# A minibinder against the helical face of a DUF2285 protein

The binder covered a mostly helical surface on a DUF2285 domain-containing protein from Sphingomonadaceae. One stretch of that surface ran from leucines and small alanines to a pair of aspartates, and beside it lay a hydrophobic patch of valine, leucines and phenylalanine.

Target sequence: MTNLIDVPSEEGEVCDYDLNNLALYAALMDAADAGLSWQESARQILRLDEYDIISFDLYERHLQRARWIVGKGLQSALIAFSKKT

Starting minibinder, 93 residues: SEERDRRIEELIDELSEELAKKFEKVIEKKARGKGEEEVRRLREKARHELSIIARIARQFVKQNEDLSEEEEYEKVVKIYMELYDFFRDELLP

Computed backbone of the complex, before any changes:
Amino acid sequence: MTNLIDVPSEEGEVCDYDLNNLALYAALMDAADAGLSWQESARQILRLDEYDIISFDLYERHLQRARWIVGKGLQSALIAFSKKT
Amino acid sequence: SEERDRRIEELIDELSEELAKKFEKVIEKKARGKGEEEVRRLREKARHELSIIARIARQFVKQNEDLSEEEEYEKVVKIYMELYDFFRDELLP
């Protein structure tokens, strides 16, 4: 079971949470590109109550993390994948 | 550009097809002594994992427009190879 509070900070070292949630990250980025609201994405992808005050924060943290991993953090991510094998 | 988009999609399709063949060989080995339902589960999981790899590669390309064509190709290939190794090991145990 994934505890969404465990999502790493935007530029923190790539960790097991990231490796276990690549599908989640891909879905969030694709949804943002498709124009889904943060409420729809939080509800449909993260399974959050979009009326809960923490839900926007968790959505934003996950999306920012996902974008960092495929952007500036990519080299760090690829190293982490290599170490797991 | 439209030409860049086409080139990248062709590369992703090629890599995905190649990795689909690699996953199938792994599944055939692991399926020895297994029932049809387990084989089906492994194939569905491999298909799902391959789709994740492709989506990550597309997102990388979208967010890294300043790379040369050669650097872009190299990074996409590396994404595919590293994530395949990672997911293959998850599938095998």
């Amino acid at each position: 079971m994934t505890n969404l509070i465990d999502v790493p900070s935007e530029e923190g070292e790539v960790c097991d949470y990231d490796l276990n949630n690549l599908a989640l990250y891909a879905a969030l980025m694709d949804a943002a590109d498709a124009g889904l609201s943060w409420q729809e994405s939080a509800r449909q992808i993260l399974r959050l109550d979009e009326y809960d005050i923490i839900s926007f924060d968790l959505y934003e943290r996950h999306l920012q993390r996902a974008r960092w991993i495929v952007g500036k953090g990519l080299q760090s991510a690829l190293i982490a994948f290599s170490k797991k094998t | 550009s439209e030409e860049r988009d086409r080139r990248i999609e062709e590369l992703i399709d090629e890599l995905s097809e190649e990795l689909a063949k690699k996953f199938e060989k792994v599944i055939e080995k692991k399926a020895r002594g297994k029932g049809e339902e387990e084989v089906r589960r492994l194939r569905e999981k491999a298909r799902h994992e391959l789709s994740i790899i492709a989506r990550i590669a597309r997102q990388f390309v979208k967010q890294n427009e300043d790379l040369s064509e050669e650097e872009e190709y190299e990074k996409v290939v590396k994404i595919y190879m590293e994530l395949y190794d990672f997911f293959r090991d998850e599938l095998l145990p």

Binder helix 2 lay along target L22, A23, A26, D30 and D33 and also reached V70, while helix 3 covered target L74, L78, F81 and L19. Each trial made one or more swaps in the template, meaning the best design up to that point. All structures and binding effects here were computed, and none is an experimental finding.

## The aspartate pair and the patch around target F81

Trial 1 made the swaps R55A+L83V+F86N. Binder R55 had rested on target A26 and formed a salt bridge with D30, L83 had touched target F81, and F86 had lain against target L19 and K84. In this variant, the predicted interaction with the target was greatly weakened. No reliable placement of the binder emerged. Losing a charge pair along with hydrophobic surface probably cost too much, though the share of each swap was unknown.

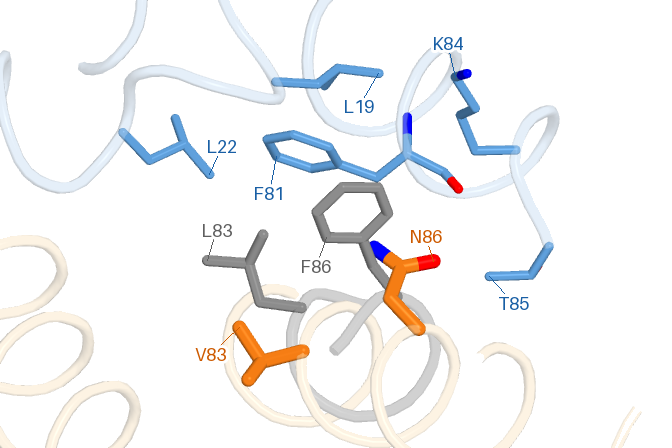
F86N+L83V laid onto the template's pose near target L19, L22, F81, K84 and T85, with old side chains gray, new ones orange and target residues blue. Here and below, any dashes link polar atoms that lie close in one sampled model; only those that persist from model to model count as bonds in the text.

Trial 2 tested R55K alone, changing the arginine that met target A26 and D30. Predicted recognition of the target was poorer than in the template. The lysine still touched A26 but made no salt bridge, which suggested that positive charge was not enough without arginine's longer reach and broad hydrogen-bonding tip.

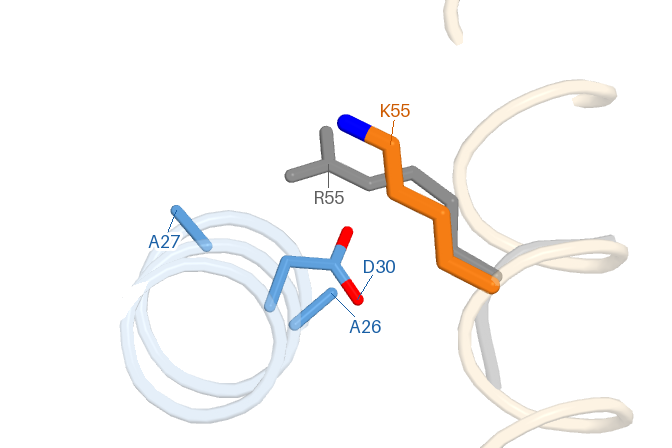
R55K beside target A26, A27 and D30.

Trial 3 introduced L83F at the leucine facing target F81. The L83F form of the binder was predicted to grip the target less tightly. The ring kept F81 and also reached target L22, so the added contact brought no benefit, perhaps because its bulk kept helix 3 from settling.

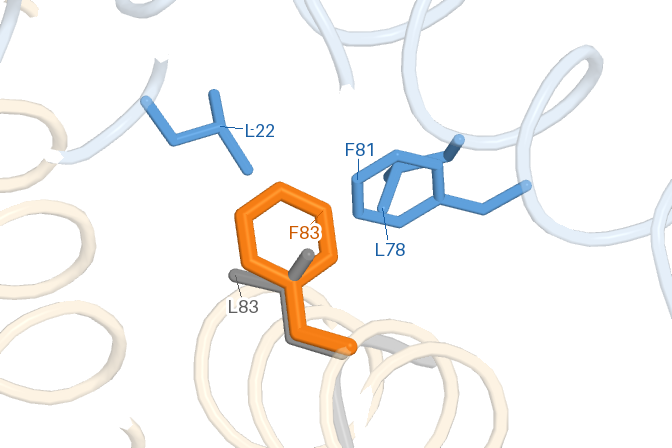
L83F with target L22, L78 and F81.

Trial 4 combined I52M+L83M+F86W. Binder I52 had sat against target L22 and A23, L83 against F81, and F86 against L19 and K84. The modelled interaction was much weakened. Both methionines kept the old partners, while W86 held L19 and traded K84 for F81. Binder I56 also reached target A26, and binder D89 paired with target K84. These contacts did not explain the loss.

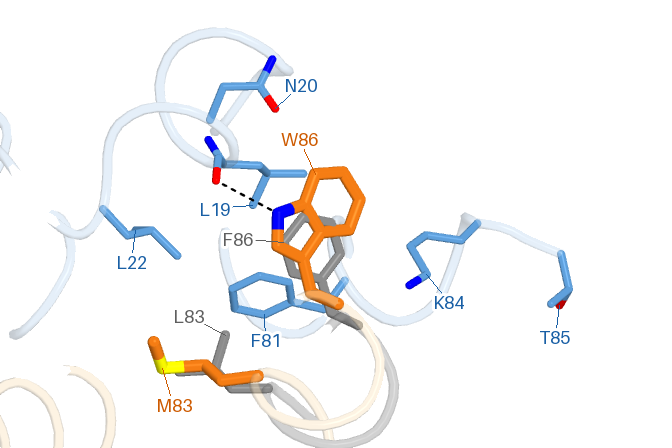
F86W+L83M among target L19, N20, L22, F81, K84 and T85.

Trial 5 applied Q59K+K62Y+F87V. Binder Q59 had touched target M29 and V70 and hydrogen-bonded to D30 and D33. Binder K62 had formed a salt bridge with D33, and F87 had grazed target L22. Computed recognition was far poorer than in the template, and the binder had no dependable pose. Disruption of the polar network at the aspartates was a plausible cause, but no single swap could be blamed.

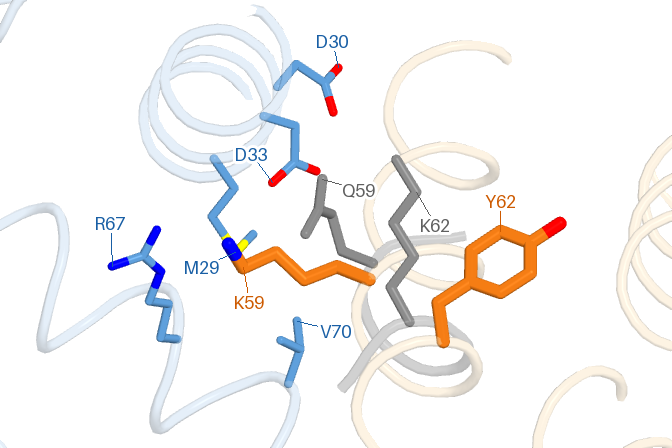
Q59K+K62Y laid onto the template's pose, with target M29, D30, D33, R67 and V70.

## Helix 3 and the binder's periphery

Trial 6 made K75L+K78W+L83I. Binder K75 had hydrogen-bonded to target Q75, K78 had leaned on target L78, and L83 had met F81. This form was predicted to grip far less tightly. L75 only brushed target L74, W78 covered target L78 and F81, and I83 touched target L22 and F81. On helix 2, F60 gained target I69, but I52, I56 and Q63 lost target L22, V70 and R67, respectively. Reshaping one helix appeared to have unsettled the other.

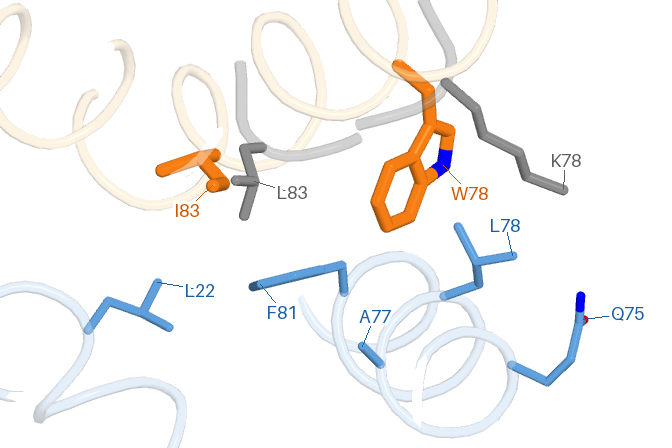
K78W+L83I against target L22, Q75, A77, L78 and F81.

Trial 7 tested L83A, shortening the side chain that touched target F81. In the L83A variant, the predicted interaction was strengthened, and it became the template. Alanine still met F81, binder F86 now reached it too, and binder F87 settled against target L22, although K75 lost its hydrogen bond to target Q75. The small side chain probably let the neighbouring rings approach the target.

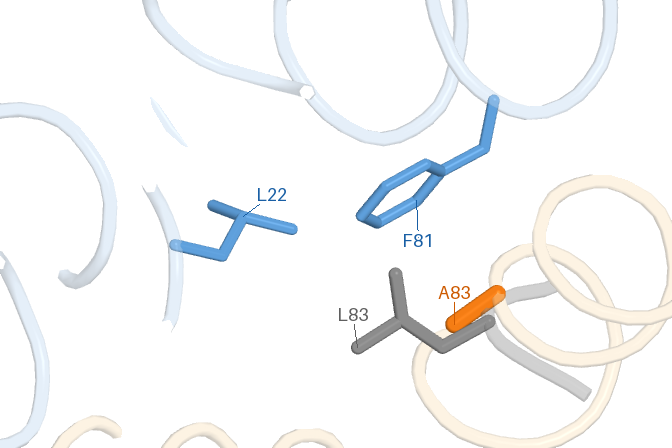
L83A beside target L22 and F81.

Trial 8 added D89A at a residue that only skimmed target K84. Predicted recognition was about equal to that of the template, and the swap was not kept. Alanine skimmed K84 as well, and binder D85 picked up target T85. The aspartate's charge seemed to contribute little at this edge.

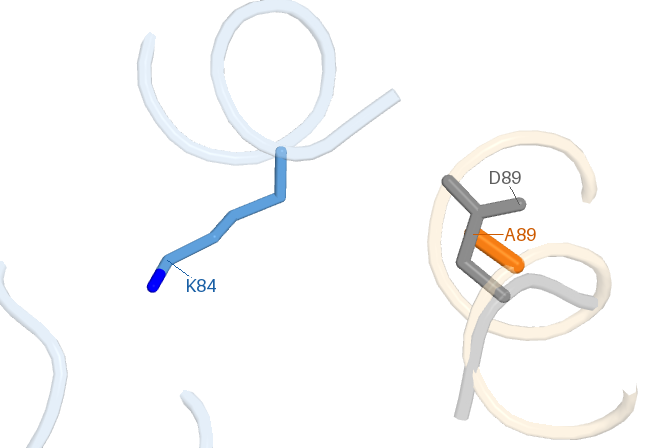
D89A near target K84.

Trial 9 placed E28A in helix 1, where the glutamate had no lasting contact with the target. The E28A form was predicted to grip about as tightly, and the template stayed unchanged. Alanine found no partner either, as suited a position outside the interface.

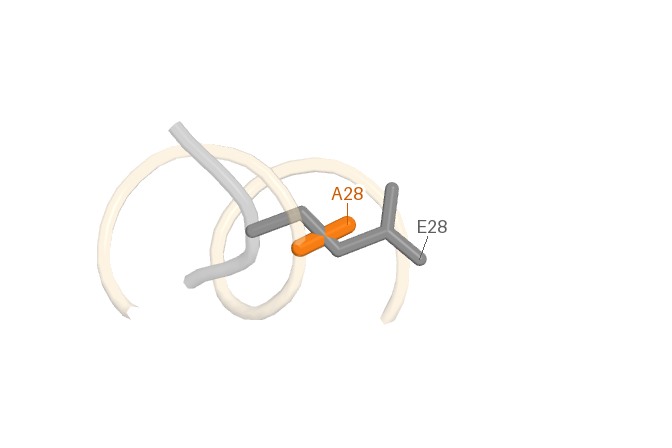
E28A, with no target residue close enough to draw.

## Target D33 and the hydrophobic centre

Trial 10 tested K62Y alone, at the lysine paired with target D33. The modelled interaction was greatly weakened. Tyrosine made no stable contact, and the binder shifted. Its I52, R55 and I56 lost target A23, A26 and V70, respectively, while its H48 met target A23 and A27 and its S51 hydrogen-bonded to D30. The salt bridge had probably helped hold helix 2 in register.

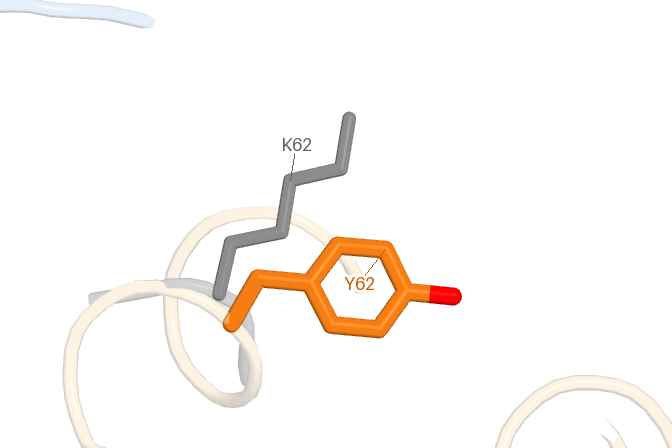
K62Y with the old binder laid onto the new pose and no target residue close enough to draw.

Trial 11 combined I56L+E82L+D89A. In the template, I56 touched target V70, E82 lay against target L78 and F81, and D89 grazed K84. Predicted recognition was far poorer. L56 met target L22 instead of V70, L82 kept the same partners, A89 lost contact, and binder D85 reached target T85. Since D89A alone had been neutral, suspicion fell on the other swaps, perhaps on leucine's different branching at position 56.

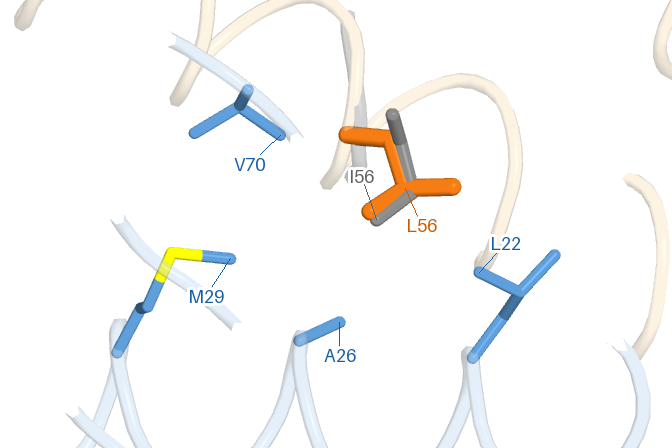
I56L among target L22, A26, M29 and V70.

Trial 12 introduced A83Y at the alanine against target F81. The A83Y form was expected to grip much less tightly. Tyrosine touched target L22 and F81, while binder F87 lost L22. As with phenylalanine, a large ring here seemed to take up room that its neighbours used better.

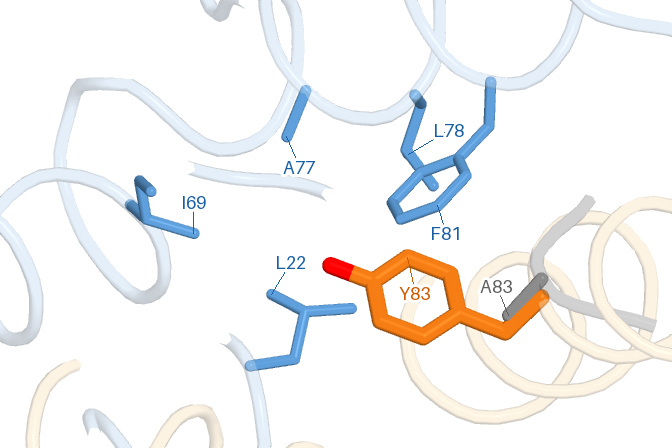
A83Y with target L22, I69, A77, L78 and F81.

Trial 13 made I52T+Q59H+A83S. Binder I52 had met target L22 and A23, Q59 had engaged M29, V70 and both aspartates, and A83 had touched F81. The predicted interaction was roughly preserved, and the swaps were not carried forward. T52 and S83 kept the old contacts, H59 lost only the hydrogen bond to D33, and binder D85 gained target T85. Serine's small size and histidine's ability to bond with D30 may have made the set tolerable.

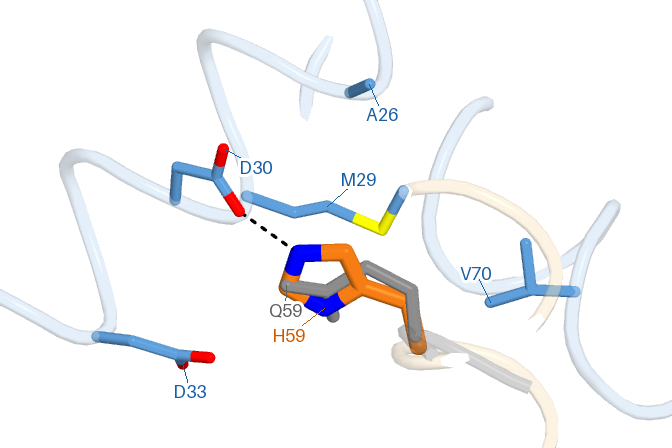
Q59H beside target A26, M29, D30, D33 and V70.

## The charged side of helix 2

Trial 14 tested R55Y at the arginine that lay over target A26 and paired with D30. Computed recognition was far poorer than in the template. The binder could not be placed with confidence. Tyrosine had no positive charge to offer D30, and its rigid ring may also have fitted badly against the target helix.

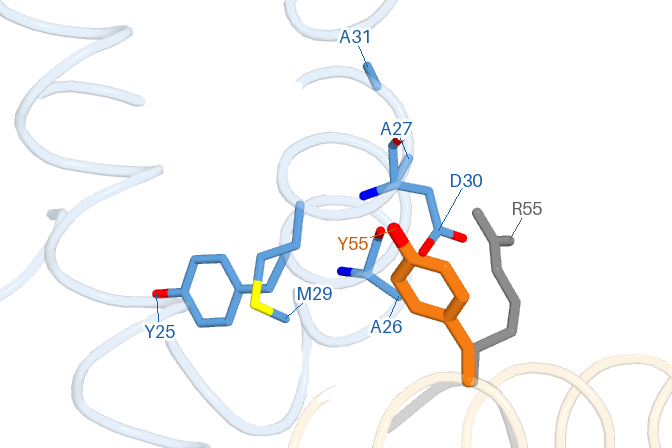
R55Y laid onto the template's pose, with target Y25, A26, A27, M29, D30 and A31.

Trial 15 applied R55M+K75Q+I79T. Binder R55 had engaged target A26 and D30, K75 had lightly touched target L74 and Q75, and I79 had rested on L74. This form was predicted to grip far less tightly, with no trustworthy pose. Methionine could not form the salt bridge, in line with the earlier losses at position 55, though a smaller, more polar residue at 79 may have contributed.

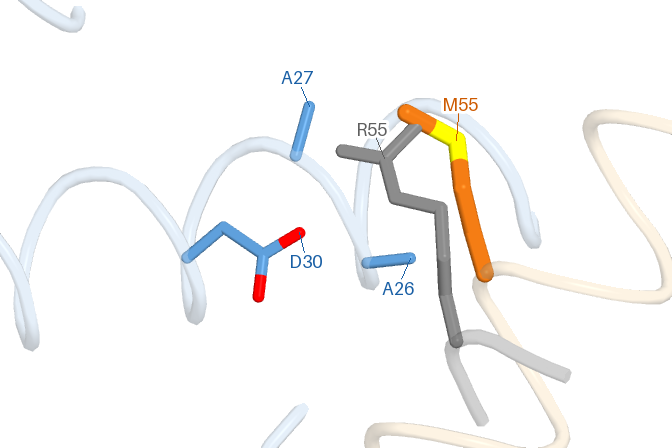
R55M near target A26, A27 and D30.

Trial 16 combined K62F+K78F+E90H. Binder K62 had paired with target D33, K78 had touched target L78, and E90 had brushed target N20. The modelled interaction was much weakened. None of the new side chains held a contact, and the binder slid, bringing its H48 to target A23 and A27 and its S51 to D30. Binder I52, R55 and Q59 lost target A23, A26 and M29, respectively. The resemblance to K62Y pointed to the missing salt bridge as a likely cause.

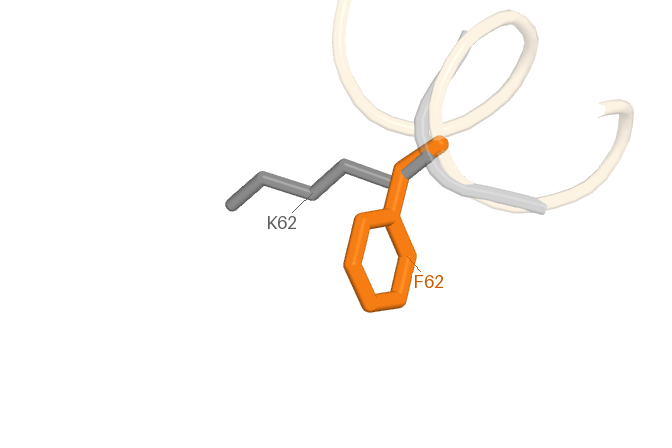
K62F with the old binder laid onto the new pose and no target residue near enough to show.

## The target's alanines and neighbouring leucines

Trial 17 made I56A+A83L+E90L. Binder I56 had touched target V70, A83 had met F81, and E90 had just reached N20. Predicted recognition was far poorer than in the template. The binder adopted a different pose, with A56 still at V70, L83 on target L74 and L78, and L90 on target L19. Restoring leucine at 83 reversed an earlier gain and probably explained part of the loss.

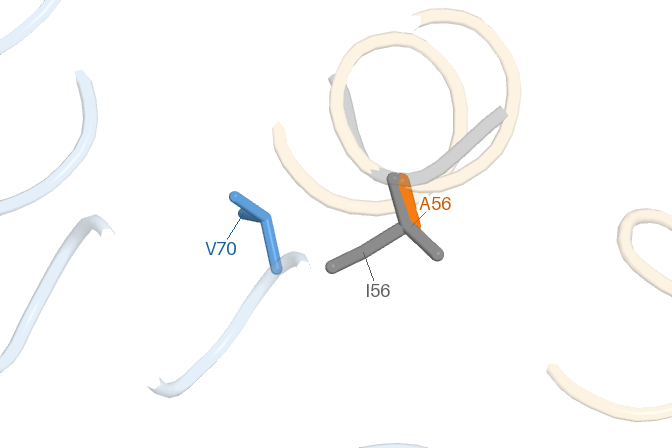
I56A beside target V70, with the old binder laid onto the new pose.

Trial 18 applied I52T+K78E+E82G. Binder I52 had sat on target L22 and A23, K78 on target L78, and E82 on L78 and F81. This form was predicted to grip more tightly and became the template. T52 and E78 kept the old partners, while G82 hardly reached F81. Binder R55 gained target A27, and I56 gained A26. Trimming side chains may have let helix 2 sit closer, but no swap was tested alone, and I52T had also appeared in a neutral set.

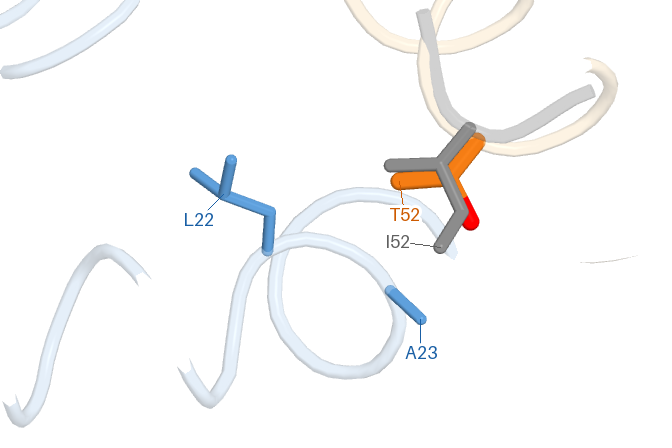
I52T against target L22 and A23.

Trial 19 tested K75Y at a lysine in glancing contact with target L74 and Q75. The predicted interaction was about preserved, and the swap was not kept. Tyrosine lay against target L74 and L78, but covering more of these leucines apparently added little.

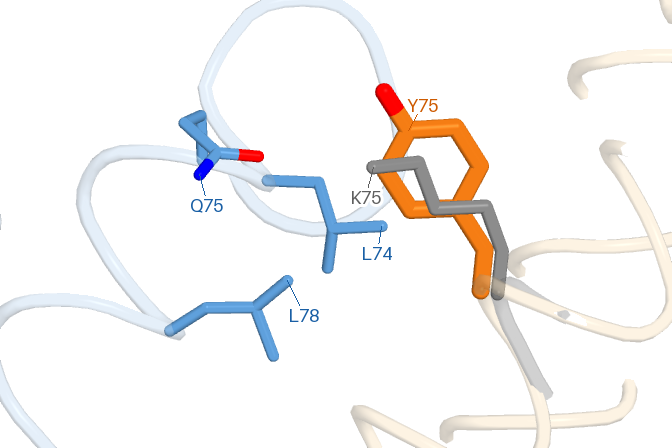
K75Y with target L74, Q75 and L78.

## What the target surface favored

The best design carried I52T+K78E+E82G+L83A and was predicted to bind far better than the starting design, with a confidently modelled interface.

Final sequence: SEERDRRIEELIDELSEELAKKFEKVIEKKARGKGEEEVRRLREKARHELSTIARIARQFVKQNEDLSEEEEYEKVVEIYMGAYDFFRDELLP

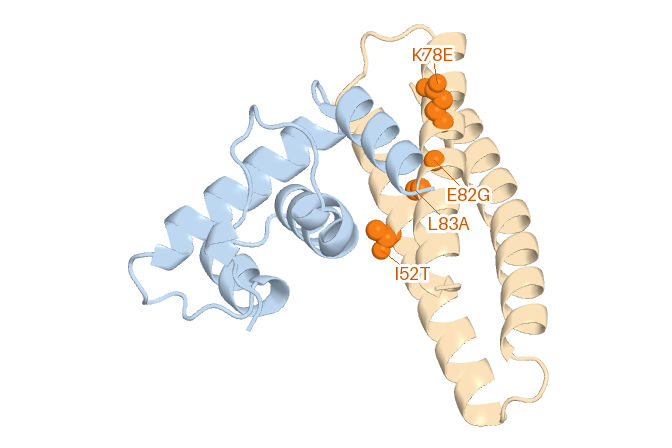
The whole final complex, with the target pale blue, the binder pale orange and the side chains that differ from the start as orange spheres.

On helix 2, the predictions favored arginine at 55 for target D30 and lysine at 62 for target D33, with a hydrogen-bonding residue such as glutamine between them at 59. Threonine suited position 52 over target L22 and A23, and isoleucine at 56 spanned target A26 and V70. Binder F60, Q63 and N64 also gathered around V70 but were never varied.

On helix 3, they favored a small residue at 83, with alanine leaving room for binder F86 to meet target L19, F81 and K84. The best design also kept I79 against target L74, although positions 79 and 86 were only changed in combinations. Single swaps at binder positions 28, 75 and 89 made little difference.

The predictions argued against replacing R55, even with lysine, against aromatic residues at 62, and against bulk at 83. Extra hydrophobic contacts alone were a poor guide: the favored binder kept both salt bridges and offered a small side chain opposite target F81.